The target is the transcriptional regulator BlaI from Arachnia propionica: MMARGELERQVMVLLWRAGEPLTVADVQGLLIRDRDLAYTTVMTVLDRLAKKGLARRERRGRAWCYEPTDPQSVVLAREMAGLLRDVPAEVRDEALRLLSESLSLPSPTP

The starting binder is a nanobody, numbered sequentially along its chain: QVQLVESGGGLVQVGGSLRLSCVVSGSISSIYMWGWYRQAPGKRREMVADIYDDGDTDYAGSVKGRFTISRDNAKKTSYLQMNNVKPEDTGVYYCRLLGSSDYWGQGTQVTVSS

The site spans the target's helical residues from Glu6 to Glu8 and Thr41 to Lys52, and its loop from Asp34 to Ala38. The binder's Tyr32, in CDR1, rests on the target's Leu7, Thr41, Thr44 and Val45 and hydrogen-bonds to Glu8. CDR2 aspartates pair with the target's Arg48, Lys51 and Lys52, while the CDR3 backbone bonds to its Ala38. All complexes are modeled, and all binding outcomes are predictions drawn from them.

The first trial puts threonine in place of Asp54 (CDR2) and glutamine in place of Ser100 (CDR3), and predicted affinity is compromised. Thr54 still touches the target's Arg4 but gives up the salt bridge to Lys52, while Gln100 keeps the backbone bond to Ala38. Losing the bridge may outweigh relief from the target's like-charged Glu8.

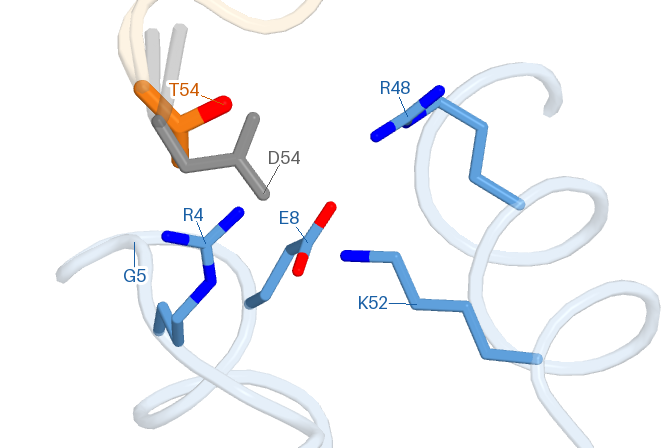
Threonine in place of Asp54 is shown near the target's Arg4, Glu8 and Lys52, with the old side chain gray, the new one orange and target residues blue. Dashes in these pictures mark polar contacts in a single prediction; the text goes by what most predictions agree on, which may be fewer bonds.

With lysine in place of Tyr32 and glutamine in place of Asp56 (CDR2), predicted affinity falls sharply. No reliable pose emerges. The pair removes both a broadly packed ring and a salt bridge to the target's Arg48, so the cause is unresolved.

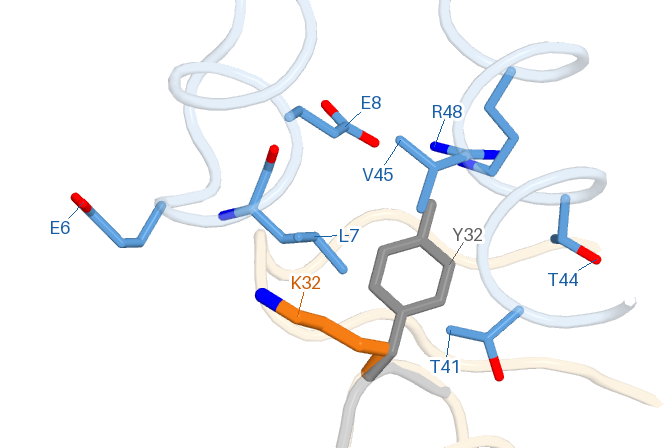
Lysine in place of Tyr32 is overlaid on the earlier pose near the target's Leu7, Glu8 and Val45.

Glutamine in place of Ser100, alone, is predicted to be about level with the best design so far. Its backbone bond moves from the target's Ala38 to Asp36, and the binder's Asp58 loses its bridge to Lys51. This result points to Thr54 as the likelier liability in the first trial. The starting design is retained.

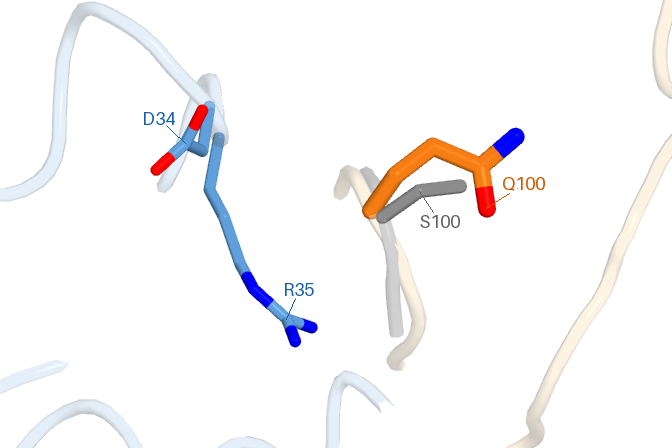
Glutamine in place of Ser100 appears near the target's Asp34 and Arg35, with the old binder overlaid on the new pose.

A variant with glutamine in place of Asp54 and isoleucine in place of Gly99 (CDR3) greatly underperforms the best design so far in predicted binding. Its placement is uncertain. Glutamine cannot form the salt bridge to the target's Lys52, and a branched side chain may crowd the backbone's approach to Ala38 and Thr41.

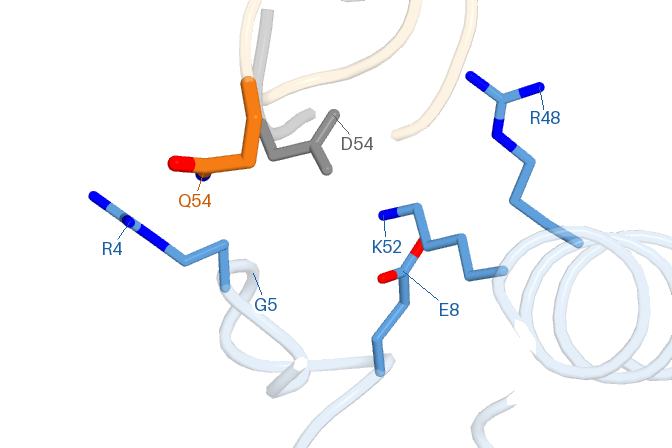
Glutamine in place of Asp54 is shown with the target's Arg4, Glu8 and Lys52.

Glycine in place of Asp56 produces essentially no change in predicted binding and is not kept. The salt bridge to the target's Arg48 disappears, while the binder's Leu98 gains contact with Thr41. The bridge seems dispensable here, which casts suspicion on Lys32 in the second trial.

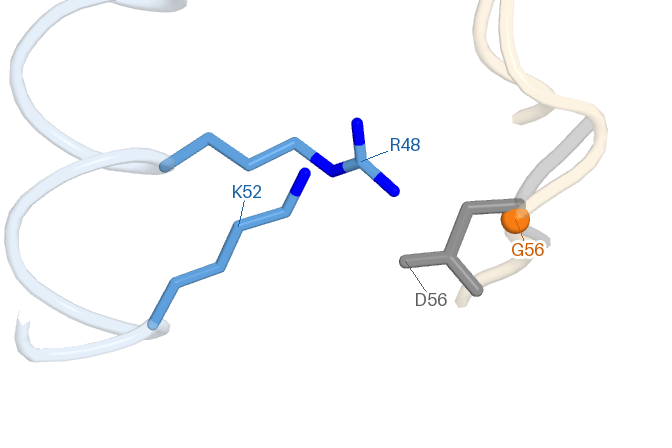
Glycine in place of Asp56 is shown with the target's Arg48 and Lys52.

For asparagine in place of Gly99 with aspartate in place of Ser100, predicted affinity is about the same, and the starting design stays. Both keep their backbone bonds to the target's Ala38, which plausibly explains the tolerance. The binder's Leu98 gains packing, while Tyr32 and Asp58 lose their links to the target's Glu8 and Lys51, respectively.

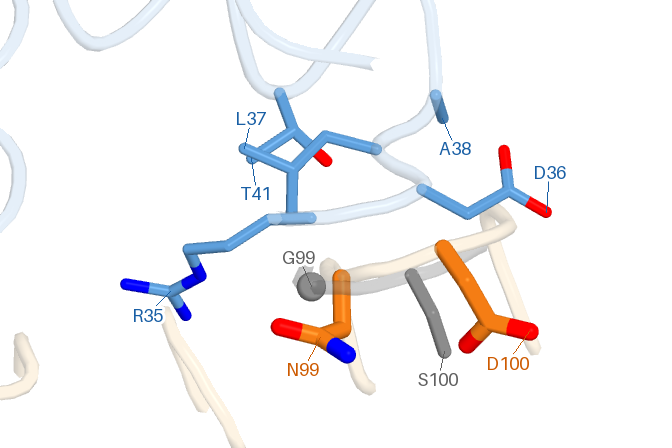
Asparagine in place of Gly99 and aspartate in place of Ser100 appear beside the target's Asp36, Ala38 and Thr41.

With serine in place of both Tyr32 and Asp54, predicted affinity drops steeply. The model finds no dependable pose. Serine is too small to cover the target's Leu7 and Val45 and has no charge to pair with Lys52, so either mutation could be responsible.

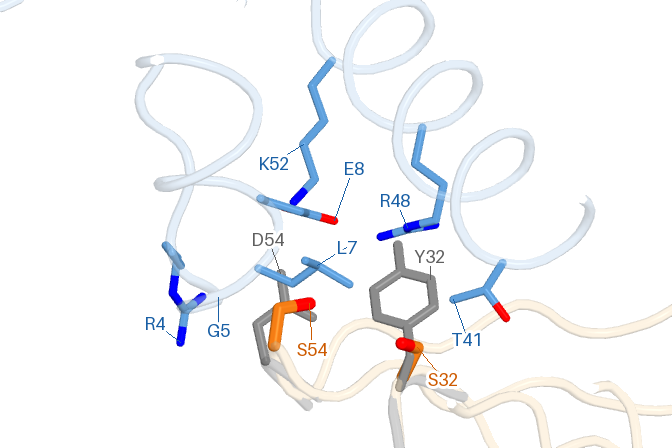
Serines in place of Tyr32 and Asp54 are overlaid on the earlier pose near the target's Leu7, Glu8 and Lys52.

Histidine in place of Tyr32 with aspartate in place of Gly99 is predicted to rank far below the best design so far. The binding geometry is undefined. Histidine's smaller, more polar ring may suit the patch around the target's Leu7 poorly, although Asp99 could also contribute.

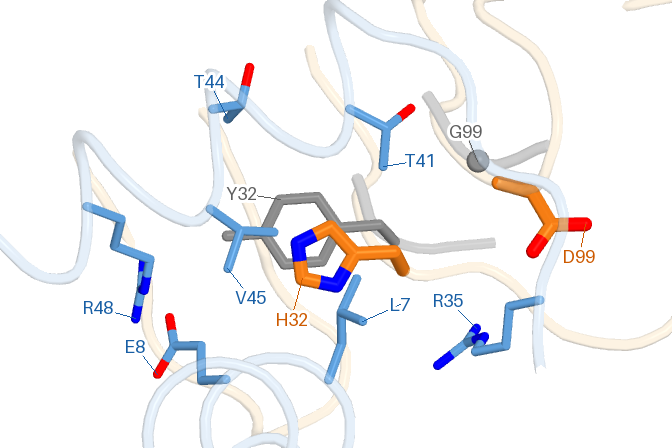
Histidine in place of Tyr32 and aspartate in place of Gly99 appear with the target's Leu7, Glu8, Arg35 and Thr41.

A variant with arginine in place of Tyr52 (CDR2) and asparagine in place of Asp102 (CDR3) falls well short in predicted binding. It has no convincing pose. Tyr52 lay against the target's Arg48, which would probably repel another arginine, whereas Asp102 only grazed Ala38 and Thr40. Neither mutation is isolated.

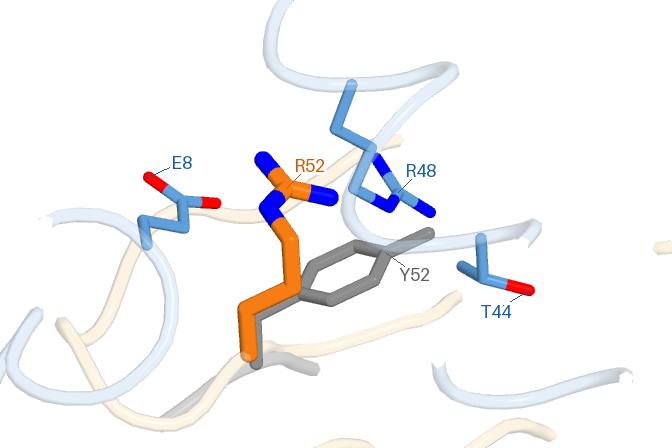
Arginine in place of Tyr52 is shown with the target's Glu8, Thr44 and Arg48.

Glutamine in place of Asp58 (CDR2) with tyrosine in place of Ser100 produces a loss in predicted binding. Gln58 forfeits salt bridges to the target's Arg48 and Lys51. Tyr100 adds packing on Leu37, but the binder's Gly99 loses its backbone bond to the target's Ala38. The added packing apparently does not cover the losses.

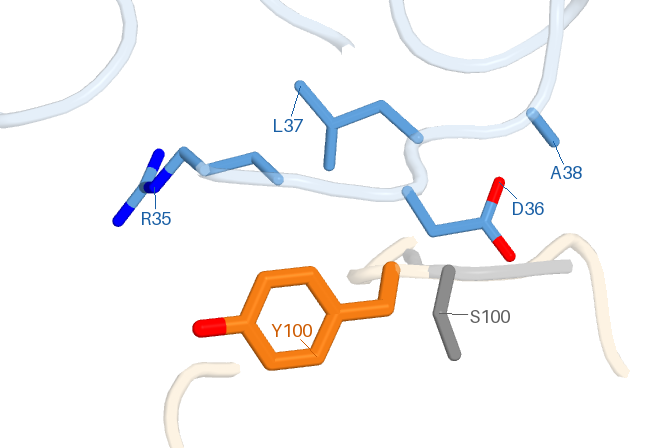
Tyrosine in place of Ser100 is shown beside the target's Arg35, Asp36, Leu37 and Ala38.

For isoleucine in place of Leu98 (CDR3), predicted affinity is improved. The side chain moves from the target's Thr44 to Thr41 and the pose shifts. The binder's Tyr32 trades those threonines for packing on the target's Glu8, and the backbones of Gly99 and Ser100 bond to the target's Arg35 and Asp36. Branching nearer the backbone may seat CDR3 better against this loop. This becomes the best design so far.

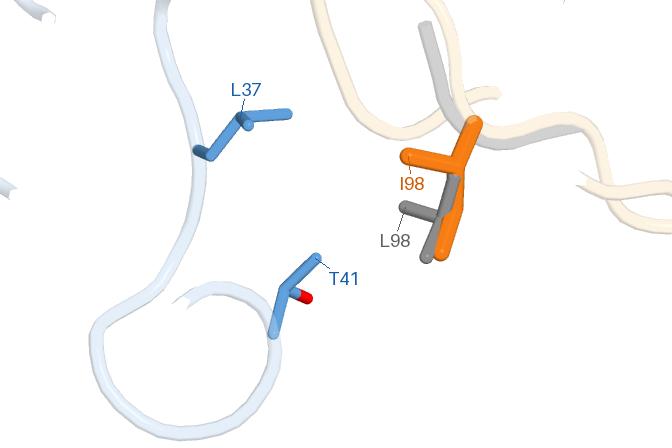
Isoleucine in place of Leu98 appears near the target's Leu37 and Thr41, with the old binder overlaid on the new pose.

With serine in place of Gly99 and glutamine in place of Ser100, predicted affinity rises. Both preserve the backbone bonds to the target's Arg35 and Asp36, and the binder's Asp102 gains a hydrogen bond to the target's Ala38 backbone. Serine may steady CDR3, but glutamine was tested alone only in the earlier pose, so credit cannot be assigned. Both are carried forward.

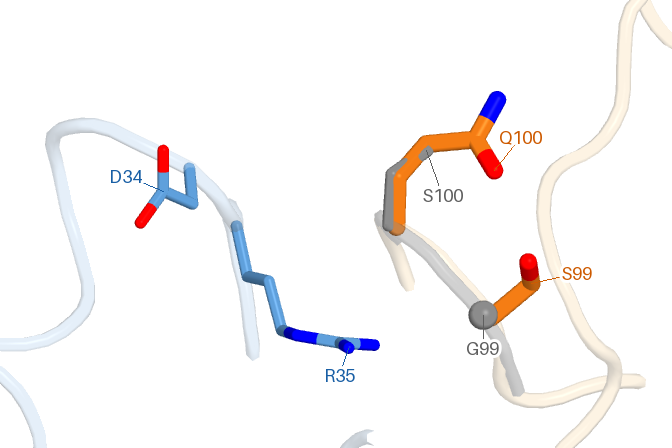
Serine in place of Gly99 and glutamine in place of Ser100 appear near the target's Asp34 and Arg35.

Leucine in place of Asp102 is predicted to sit far below the best design so far. No trustworthy pose remains. Aspartate hydrogen-bonded to the target's Thr41 and Ala38 backbone, which a hydrocarbon side chain cannot do, so this once marginal position now appears to be an anchor.

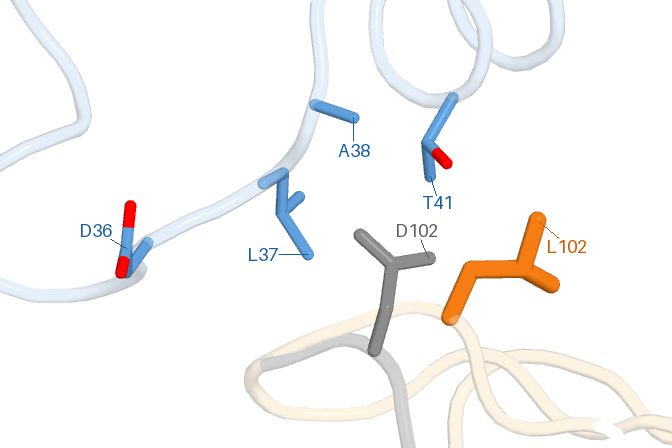
Leucine in place of Asp102 is shown with the target's Leu37, Ala38 and Thr41.

A variant with threonine in place of Asp53 (CDR2) and aspartate in place of Gln100 trails by a wide margin in predicted binding. Thr53 removes a like charge near the target's Glu8 and only brushes Gly5, while Asp100 keeps the backbone bond to Asp36. These contacts do not explain the loss.

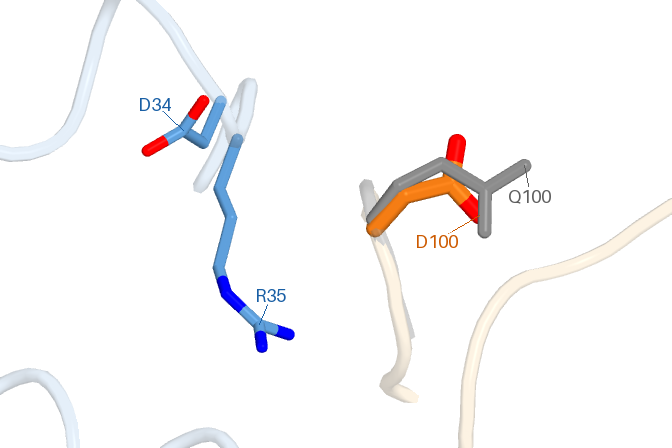
Aspartate in place of Gln100 is shown near the target's Asp34 and Arg35.

Arginine in place of Ile98 produces a large loss in predicted binding. The complex cannot be placed reliably. A long, charged side chain probably fits poorly where compact isoleucine packed against the target's Thr41.

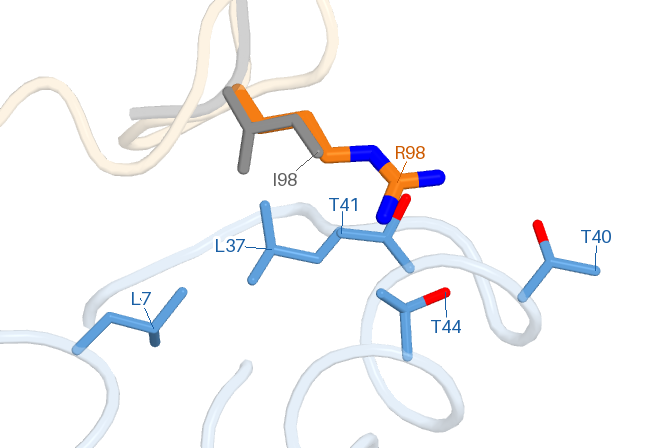
Arginine in place of Ile98 is overlaid on the earlier pose near the target's Leu37, Thr41 and Thr44.

For aspartate in place of Tyr52 with leucine in place of Ile98, predicted affinity is severely compromised. Asp52 forms salt bridges with the target's Arg48 and Lys52 but sits near the like-charged Glu8. Leu98 returns to the target's Thr44 and the pose shifts, costing the binder's Tyr32 and Asp54 their bonds to Arg48. New salt bridges evidently do not guarantee a better fit.

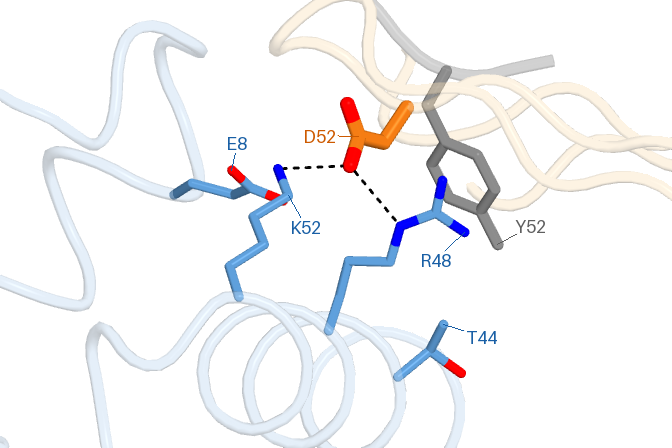
Aspartate in place of Tyr52 is shown with the target's Glu8, Arg48 and Lys52.

With aspartate in place of Ser30 (CDR1) and glutamate in place of Asp102, predicted affinity increases. Position 30 exchanges a hydrogen bond to the target's Glu6 for packing there and a salt bridge to Arg35. The longer Glu102 keeps the bonds to the target's Ala38 and Thr41 and also packs on Thr41. Either may contribute, and both are carried forward.

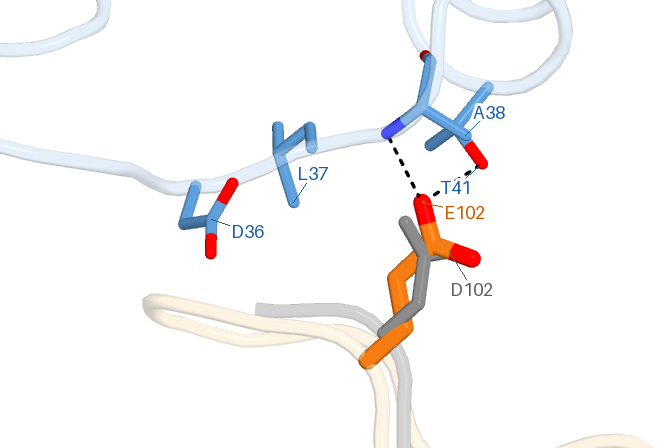
Glutamate in place of Asp102 is shown with the target's Leu37, Ala38 and Thr41.

Phenylalanine in place of Met33 (CDR1) is predicted to be roughly level with the best design so far. Neither side chain contacts the target consistently, which probably explains the indifference. Methionine is retained.

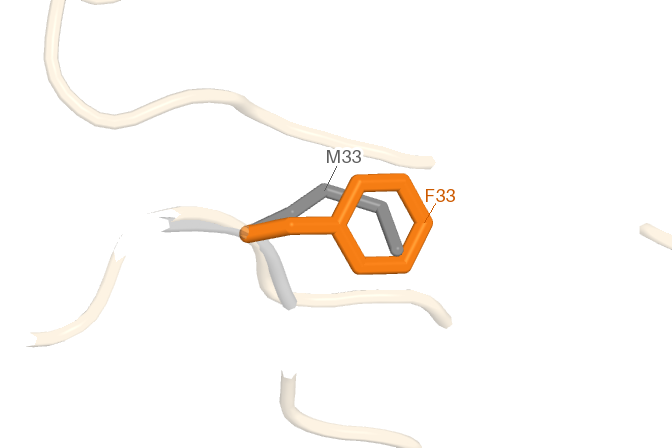
Phenylalanine in place of Met33 is shown with no target residue close enough to draw.

A variant with valine in place of Glu102 greatly underperforms in predicted binding. It yields no credible pose. Like leucine, valine cannot accept side-chain hydrogen bonds from the target's Ala38 backbone or Thr41, reinforcing the apparent need for a polar anchor.

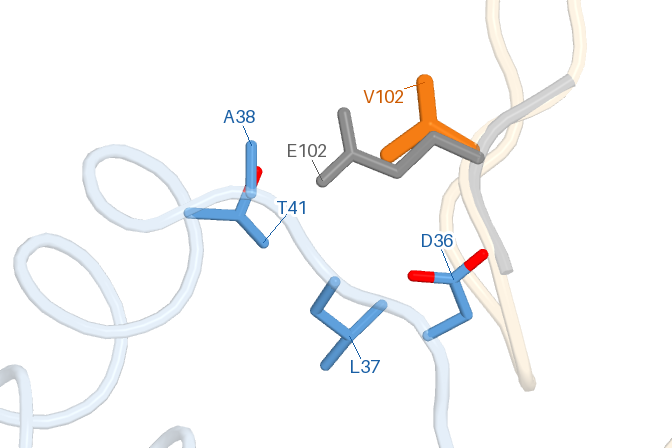
Valine in place of Glu102 is overlaid on the earlier pose near the target's Ala38 and Thr41.

The best design overall carries Asp30, Ile98, Ser99, Gln100 and Glu102, and is predicted, with a confident interface, to bind far better than the start: QVQLVESGGGLVQVGGSLRLSCVVSGSISDIYMWGWYRQAPGKRREMVADIYDDGDTDYAGSVKGRFTISRDNAKKTSYLQMNNVKPEDTGVYYCRLISQSEYWGQGTQVTVSS

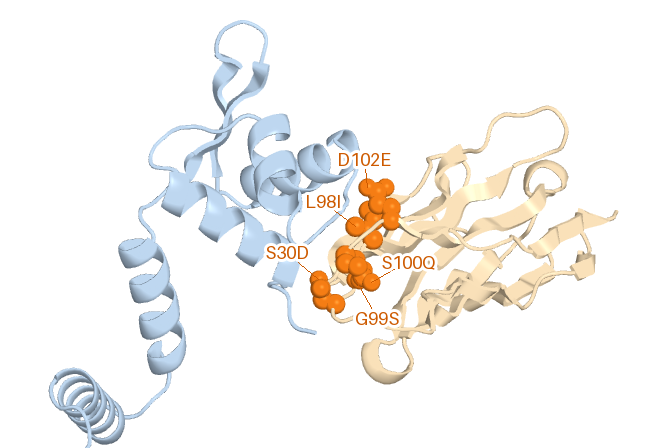
The final complex shows the target in pale blue and the binder in pale orange, with side chains that differ from the start as orange spheres.

The predictions favor a binder whose CDR3 follows the target's loop from Arg35 to Ala38. Isoleucine suits binder position 98, against the target's Thr41, while positions 99 and 100 bond through their backbones and do well as serine and glutamine. Position 102 favors a carboxylate that reaches the target's Ala38 backbone and Thr41. In CDR1, the best design keeps Tyr32 over the target's Leu7, Glu8 and Val45 and pairs Asp30 with Arg35. In CDR2, it sets Tyr52 against the target's Arg48 and bridges Asp54 to Arg48 and Lys52, while Asp56 appears optional, at least in the starting pose.

The clearest choices to avoid are arginine at binder position 98 and hydrophobic side chains at 102. Replacing Tyr32, Tyr52, Asp53, Asp54 or Asp58 also accompanies predicted losses, although each was changed only alongside another mutation.